Designing a minibinder against a GNAT acetyltransferase

The target is a GNAT family acetyltransferase from Actinomyces urogenitalis.

Target sequence: MQLTMSLRREEVPRVKDALTTLRHLSRQDVAAAGSLYFRSYPLGTVADEDEAIADVLAALDGEYGEYRPDLNLVCDGVDGIVGCIMGVDSPPWPDVSDQVFIIDLFVDPRHRGQGIGRELLSAFITNTPEGRAIGLRVDSDNHPAIALYESVGFRSVASSR

Starting binder: DRRRRRFERLRDRFIRFLRWLFDYYNFNRYDYLGWYREGDYVTFIFRNGRRHRFKTYILRRLLRFYGISLDDFLEFLNDDEFFNEFFDELFRRQ

The two are predicted to dock like this:
């Protein structure tokens, strides 16, 4: 089952932009980000690595909502990108079309537990204009992700209403 | 029957997705004739030779928002019994 979670930007305090290794996802990063996406999600999420790369490019091309550079961030590690958050403005789906929407948040499995996902998520929230709602969808059995989202202020909402 | 029970569990998701898809892409339900897959594309066929092609990864992403796999969706569309039910349901909920 899919859950919709939401957060109102103004309800979260502004966090000083700490910035360490975060930067905008660029088109030069698409292959690396797509490869990471493929490795980070369960089999069957995309058909293969090439499809994952194409999906990342499609998001940057606005297929899933309006592209904004400050809503698409990567975390650099020693050997390349180790985390990515991707978001869009005004996604095409009903119920969330008036929101800023996180379409993906993924971290290299070998770098999990280091706070990378939380840093990406906090930067995304900080970059979202006040007065906007931020939405996402997550499998109800993905308890670690739900716990992370709740820890930064997201709450479950009724998606079918 | 395992296949039928799966489709019954997913039925509301299929209907919501199709209602959204037809509305978003401005498809006319009376013109829809079927679909086929060729390589990385799924093509919807409409009356008067009209067609709409989806790259599989785009369709897969759009379905993921509703918690539906592409394979389940295509299998559902091939089941005439459920397919006819879904078009009736689309009318009743508008």
């Amino acid at each position: 089952m899919q859950l919709t979670m939401s957060l109102r930007r103004e309800e979260v305090p502004r966090v000083k932009d700490a910035l360490t290794t975060l930067r905008h996802l660029s088109r030069q990063d698409v292959a690396a980000a797509g490869s990471l996406y493929f490795r980070s999600y369960p089999l069957g999420t995309v058909a293969d690595e090439d499809e994952a790369i194409a999906d990342v490019l499609a998001a940057l091309d606005g297929e899933y909502g309006e592209y904004r550079p400050d809503l698409n961030l990567v975390c650099d590690g020693v050997d390349g990108i180790v985390g990515c958050i991707m978001g869009v403005d005004s996604p095409p789906w009903p119920d969330v079309s008036d929101q800023v929407f996180i379409i993906d948040l993924f971290v290299d499995p070998r770098h999990r537990g280091q706070g990378i996902g939380r840093e990406l998520l906090s930067a995304f929230i900080t970059n979202t204009p006040e007065g906007r709602a931020i939405g996402l969808r997550v499998d109800s059995d993905n308890h670690p992700a739900i716990a992370l989202y709740e820890s930064v202020g997201f709450r479950s909402v009724a998606s079918s209403r | 029957d395992r296949r039928r029970r799966r489709f019954e569990r997913l039925r509301d998701r299929f209907i919501r997705f199709l209602r959204w898809l037809f509305d978003y892409y401005n498809f006319n339900r009376y013109d829809y004739l079927g679909w086929y897959r060729e390589g990385d594309y799924v093509t919807f066929i409409f009356r008067n030779g009209r067609r709409h092609r989806f790259k599989t990864y785009i369709l897969r992403r759009l379905l993921r928002f509703y918690g539906i796999s592409l394979d389940d969706f295509l299998e559902f569309l091939n089941d005439d019994e459920f397919f006819n039910e879904f078009f009736d349901e689309l009318f009743r909920r508008q």

All structures and effects on binding here are computed rather than measured, and may be mistaken.

1. Problem: Binder R61, in helix 2, forms salt bridges with target D55 and D104, rests against target Y64 and hydrogen-bonds to the backbone of target I103. What does R to K at position 61 do? Solution: The substitution is computed to be unfavorable, and the candidate has no reliable placement on the target. Lysine keeps the charge but probably cannot reach several partners at once, as arginine's branched guanidinium group can. The starting binder remains the current lead.

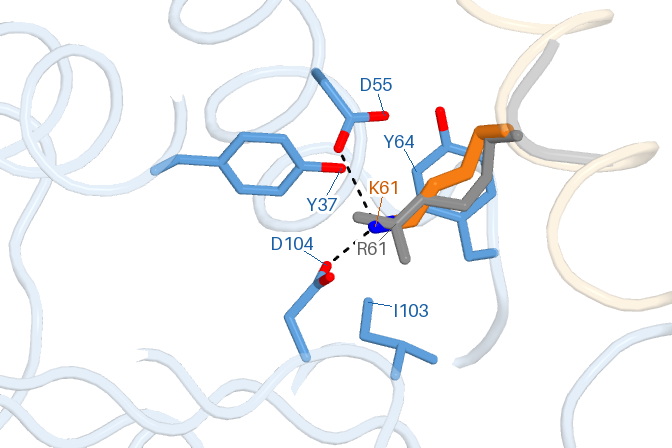
R to K at position 61, with the old side chain gray, the new one orange, and target Y37, D55, Y64, I103 and D104 blue. Each close-up shows one of several predicted models, with close polar atoms joined by dashes; some don't hold up in repeat predictions, and the text doesn't count them.

2. Problem: Binder R64 hydrogen-bonds to target Y37 and pairs with target D104. How does R to V at position 64 fare? Solution: It is disfavored by the calculation, and no dependable binding geometry emerges. Short, uncharged valine cannot form a salt bridge, which suggests that this position needs a long, positive side chain.

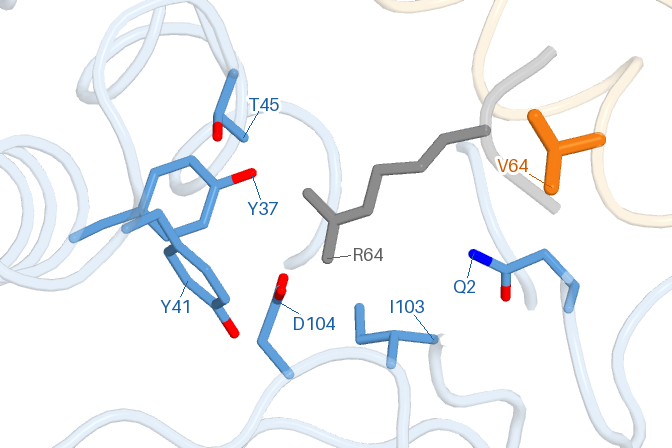
R to V at position 64, with target Y37, Y41 and D104.

3. Problem: Binder Y57 lies against E51, A54 and D55 on a target helix. What follows from Y to R at position 57? Solution: The calculation disfavors this candidate and leaves its placement uncertain. Nearby acids do not guarantee a gain from positive charge; perhaps another arginine crowds or repels binder R60 and R61, which already pair with them.

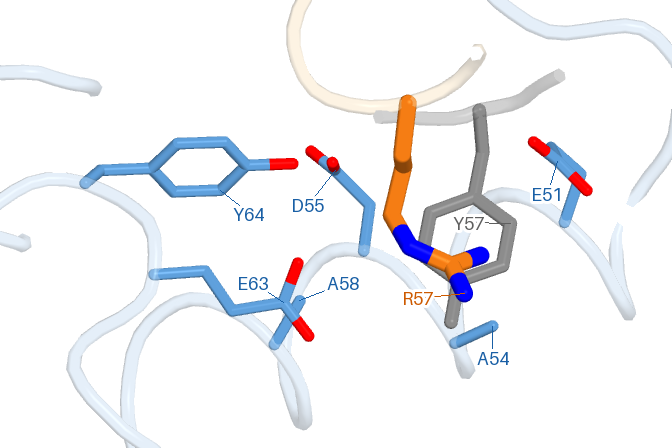
Y to R at position 57, with target E51, A54 and D55.

4. Problem: With binder Y57 still against target E51, A54 and D55, what about Y to H at position 57? Solution: The computed effect is about neutral, so the current lead stands. Histidine touches target E51 and A54 and hydrogen-bonds to D55, while binder I58 gains contact with target Y64. The new bond may only repay the cost of removing water from its partners.

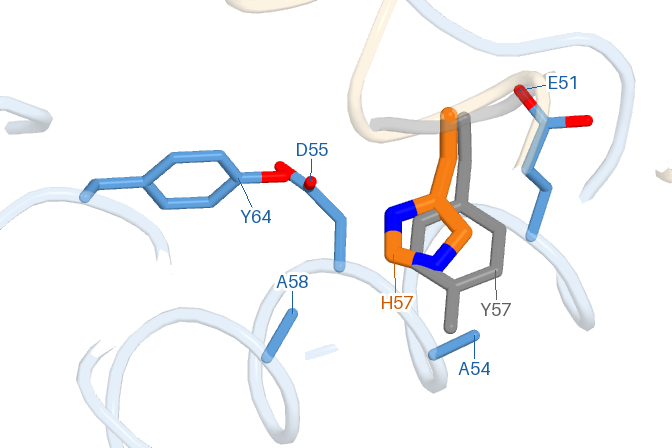
Y to H at position 57, with target E51, A54, D55 and Y64.

5. Problem: Binder L62 and Y66 both lean on W93 in a target loop. What happens with L to F at position 62 and Y to L at position 66? Solution: The pair is computed to be unfavorable, with no trustworthy model of the complex. Both positions stay hydrophobic, so shape probably matters around the tryptophan, though neither substitution can be blamed alone.

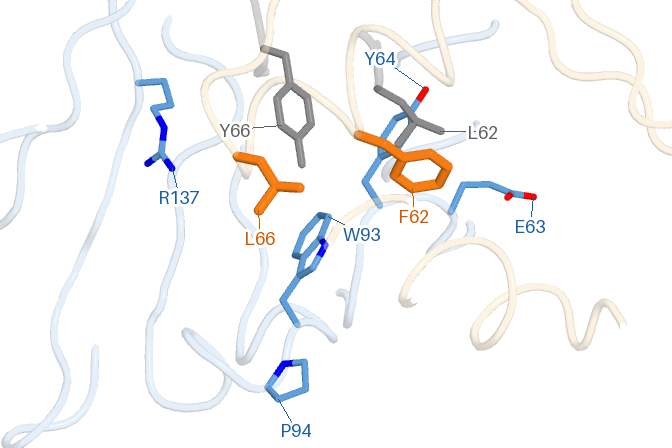
L to F at position 62 and Y to L at position 66, with target Y64, W93 and P94.

6. Problem: Binder R16, in helix 1, only grazes target S160. Does R to D at position 16 matter? Solution: It is favored by the calculation, and the candidate becomes the current lead. D16 merely brushes target R161, so direct contacts explain little. An acid might suit that positive neighbor or ease repulsion within the arginine-rich binder helix.

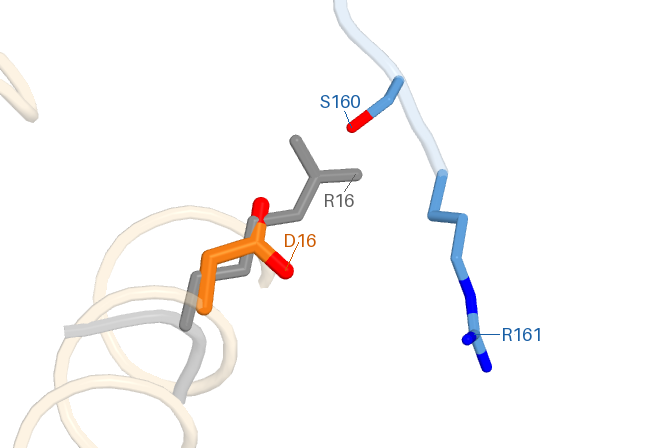
R to D at position 16, with target S160 and R161.

7. Problem: The current lead retains Y57, whose ring meets target E51, A54 and D55. What comes of Y to A at position 57? Solution: This substitution is computed to be favorable and is carried forward. Alanine touches the same residues, and binder I58 now reaches target A58 and Y64. Removing bulk probably lets helix 2 settle more snugly.

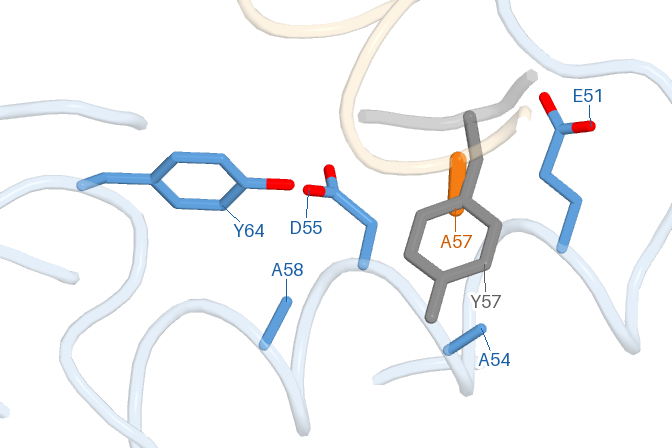
Y to A at position 57, with target E51, A54, D55, A58 and Y64.

8. Problem: Binder R61 bridges target D55 and D104 and also contacts target Y64 and the I103 backbone. How does R to E at position 61 compare? Solution: The calculation strongly disfavors it and finds no convincing bound arrangement. Reversing the charge removes the basis for the salt bridges and likely repels both aspartates.

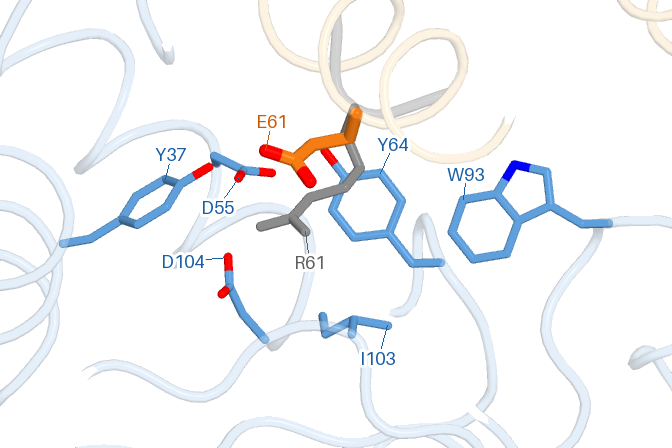
R to E at position 61, laid onto the earlier design's pose, with target D55, Y64, I103 and D104.

9. Problem: Binder R13 makes marginal contact with target M1, while binder R61 pairs with target D55 and D104. What do R to Y at position 13 and R to L at position 61 do together? Solution: The candidate is computed to be highly unfavorable and cannot be placed reliably. Leucine would leave the aspartates without their partner, a plausible cause, although the effect of position 13 is not separated.

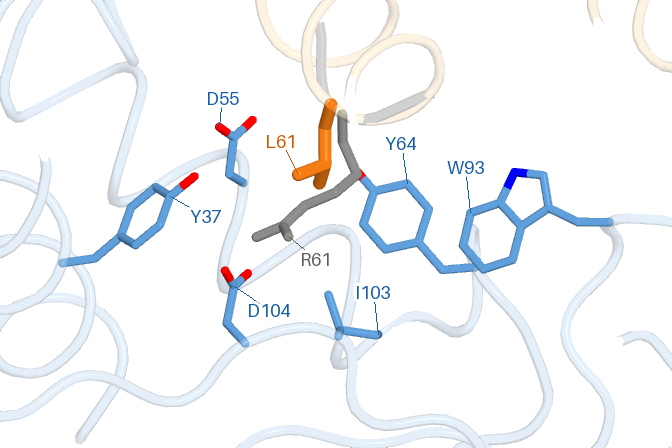
R to L at position 61, with target D55, Y64, I103 and D104.

10. Problem: Binder A57 sits against target E51, A54 and D55. Binder F65 nestles among target W93, V96, F101 and R137, and its backbone hydrogen-bonds to that arginine. What results from A to T at position 57 with F to V at position 65? Solution: The combination is heavily disfavored by the calculation, and its docking is unresolved. Branched threonine may fit the helix poorly, valine may underfill the pocket, or both.

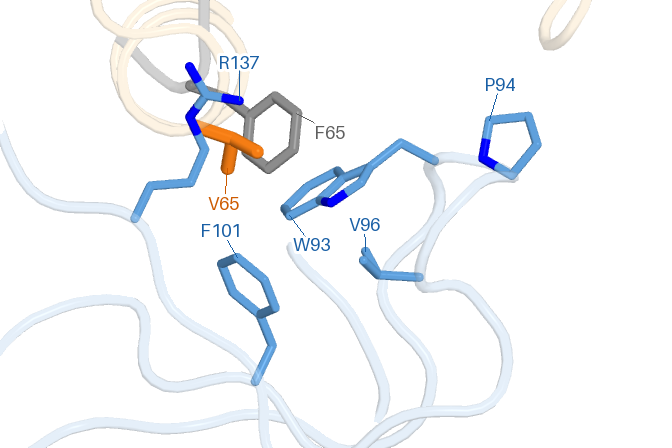
F to V at position 65, with target W93, V96, F101 and R137.

11. Problem: Binder R60 touches target V46 and forms a salt bridge with target E51; binder F65 fills the pocket beside target W93 and F101. What about R to Q at position 60 and F to Q at position 65? Solution: Together they are computed to be very unfavorable, with no well-defined complex. Glutamine offers neither a charge nor an aromatic face, and either loss could account for the result.

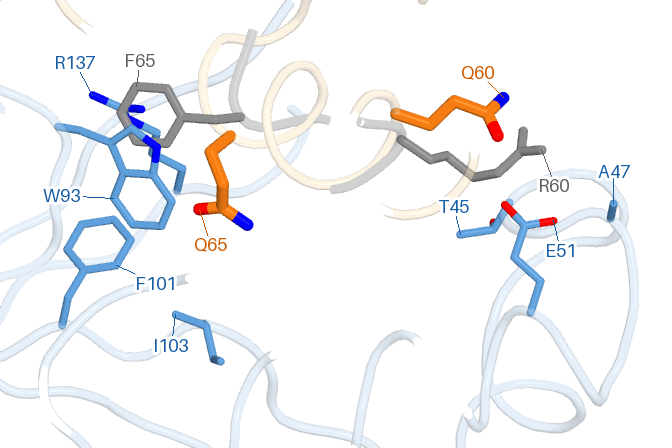
R to Q at position 60 and F to Q at position 65, with target E51, W93, F101 and R137.

12. Problem: Binder I58 contacts target A58, E63 and Y64, and binder R64 engages target Y37 and D104. How do I to V at position 58 and R to K at position 64 fare? Solution: The calculation favors the pair, and both enter the current lead. Binder V58 retains target E63 and Y64, while binder K64 keeps the salt bridge to target D104 without the bond to Y37. Binder L62 gains a backbone hydrogen bond to target W93. Trimming size while preserving chemistry may improve the helix's seating, but the credit cannot be divided.

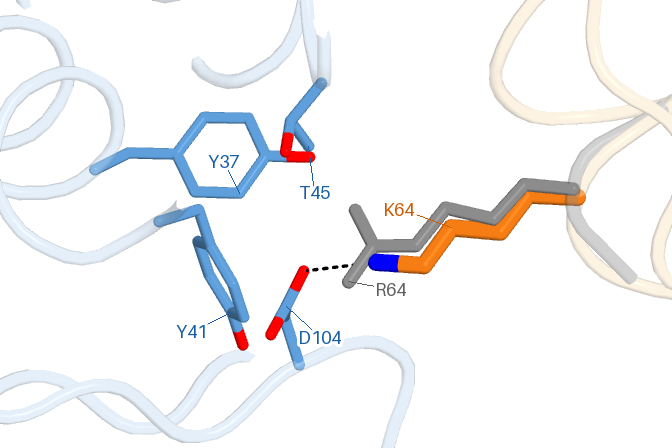
R to K at position 64, with target Y37, Y41, T45 and D104.

13. Problem: Binder F65 is surrounded by target W93, V96, F101 and R137. What does adding a hydroxyl, through F to Y at position 65, do? Solution: The calculation is essentially indifferent, and phenylalanine stays. Tyrosine preserves the pocket contacts and hydrogen-bonds to target D95, but binder L62 loses its backbone bond to target W93. Gain and loss may cancel.

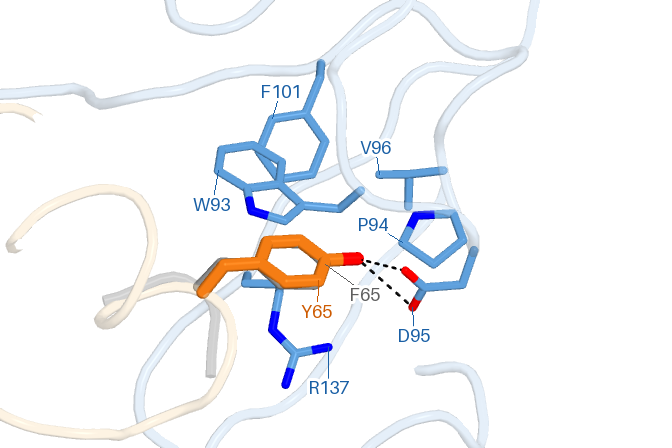
F to Y at position 65, with target W93, D95, V96, F101 and R137.

14. Problem: Binder R13 skims target M1. Binder W20 covers target P92, W93 and P94 and hydrogen-bonds to the P92 backbone. What follows from R to D at position 13 and W to F at position 20? Solution: This candidate is computed to be favorable and becomes the current lead. Binder D13 has no persistent target contact, and F20 keeps the loop packing without the hydrogen bond. The gain could reflect the smaller ring, less positive charge on helix 1, or both.

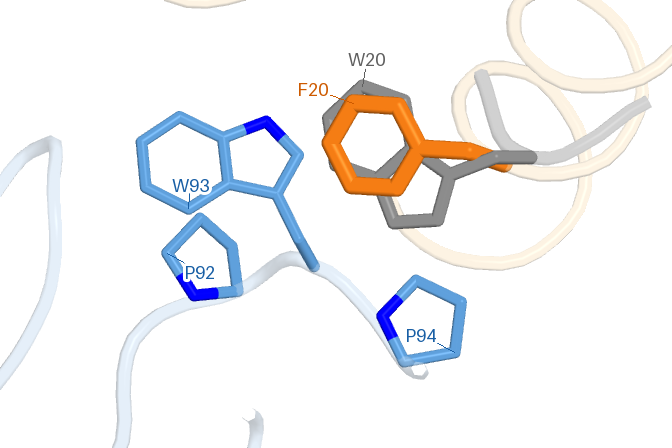
W to F at position 20, with target P92, W93 and P94.

15. Problem: Binder F20 rests on target P92, W93 and P94, while binder R61 now engages target Y37 as well as D55, Y64, I103 and D104. What happens with F to Y at position 20 and R to Y at position 61? Solution: The pair is strongly disfavored by the calculation, and no credible placement results. Losing the arginine's salt bridges is the likelier cause, given the earlier candidates, though position 20 may contribute.

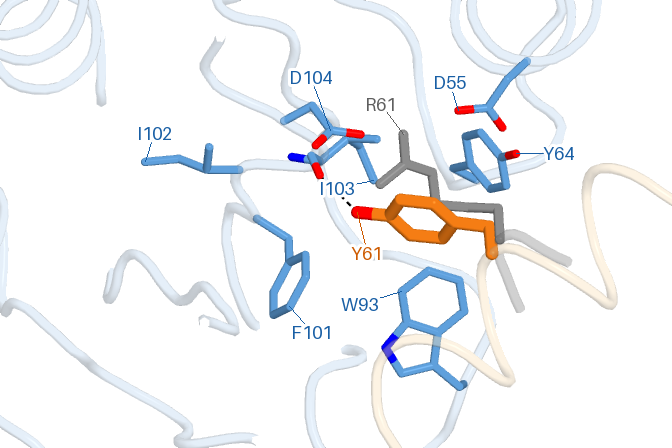
R to Y at position 61, with target D55, Y64, I103 and D104.

16. Problem: Binder F65 still contacts target W93, V96, F101 and R137. How does F to Y at position 65 behave now that the current lead carries D13 and F20? Solution: It is again computed to be roughly neutral and is not kept. The hydrogen bond to target D95 reappears, while binder T56 loses one to target E51. The pocket seems to accept either ring.

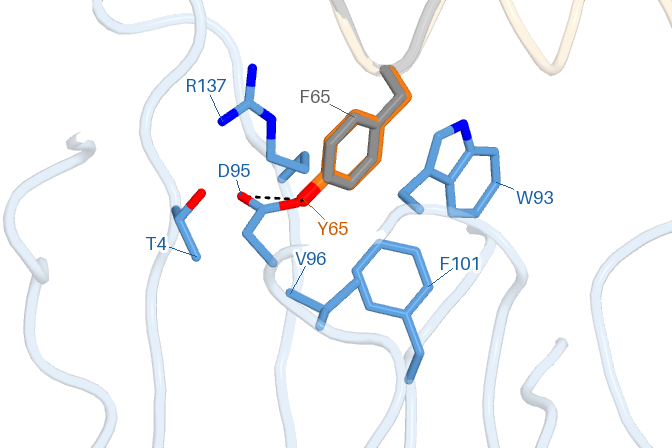
F to Y at position 65, with target T4, W93, D95, F101 and R137.

17. Problem: Binder L62 touches target Y64 and W93, with a backbone hydrogen bond to the latter. What does L to Y at position 62 bring? Solution: Predicted binding hardly changes, so leucine remains. Tyrosine keeps both packing partners and reaches target P92, trading the backbone bond for a hydrogen bond to the main chain of target E63. There appears to be room for a ring, but no net reward.

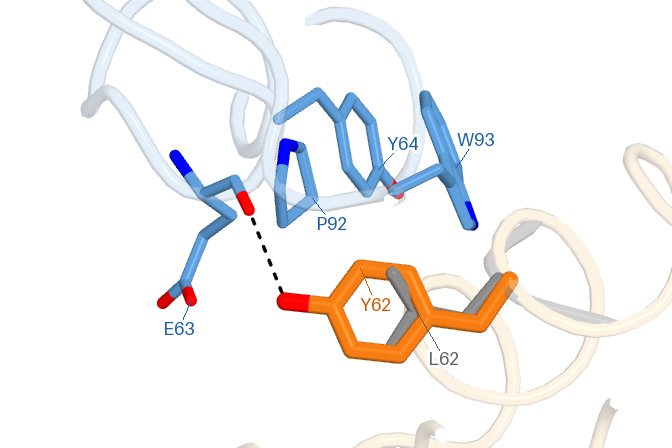
L to Y at position 62, with target E63, Y64, P92 and W93.

18. Problem: Binder R2, at the start of helix 1, has no lasting contact with the target. What is the effect of R to E at position 2? Solution: It is neither favored nor disfavored by the calculation, and the current lead is unchanged. Glutamate also stays clear of the target, and binder A57 loses contact with target E51 for no evident reason. Reducing positive charge apparently does not help everywhere.

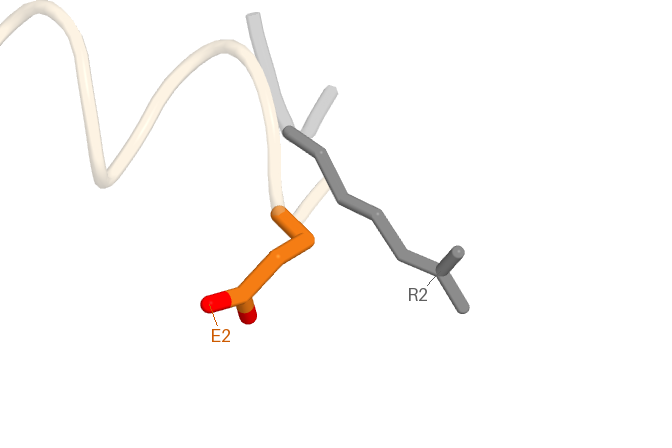
R to E at position 2, with no target residue near enough to draw.

The best design overall is candidate 14, which the calculation strongly favors over the start. It carries the new binder residues D13, D16, F20, A57, V58 and K64, and its interface is predicted with confidence.

Final binder: DRRRRRFERLRDDFIDFLRFLFDYYNFNRYDYLGWYREGDYVTFIFRNGRRHRFKTAVLRRLLKFYGISLDDFLEFLNDDEFFNEFFDELFRRQ

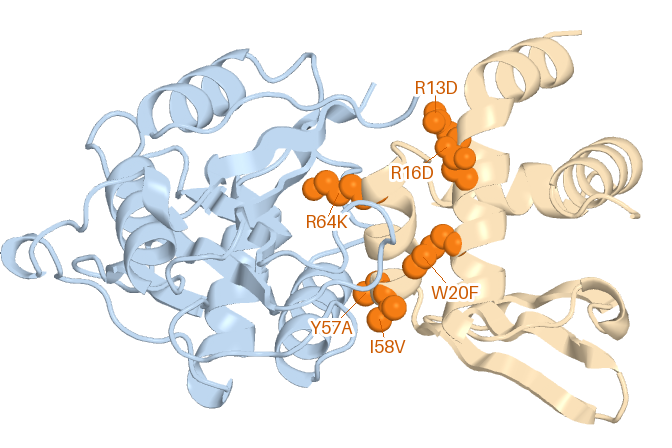
The whole final complex, with the target pale blue, the binder pale orange, and side chains that differ from the start as orange spheres.

The predictions favor a binder whose helix 2 presents positive side chains to the target's acids. Arginine at position 61 is central, spanning target D55 and D104, and even lysine falls short there. Binder R60 pairs with target E51, and position 64 can reach target D104 with lysine or arginine. Beside these charges, compact residues are preferred: alanine at position 57, and valine at 58 in company with lysine at 64.

Around target W93, the predictions favor well-fitted hydrophobic groups: phenylalanine or tyrosine at binder position 65, leucine or tyrosine at 62, and the retained Y66. From helix 1, binder F20 and Y24 cover the same loop around target P92. At the fringe, aspartate is favored at binder position 16 and accommodated at 13.

The calculations argue against replacing binder R61, putting valine at 64 or arginine at 57, and probably against removing the ring at 65, although that change only comes paired with others. An added hydrogen bond does not by itself improve predicted binding.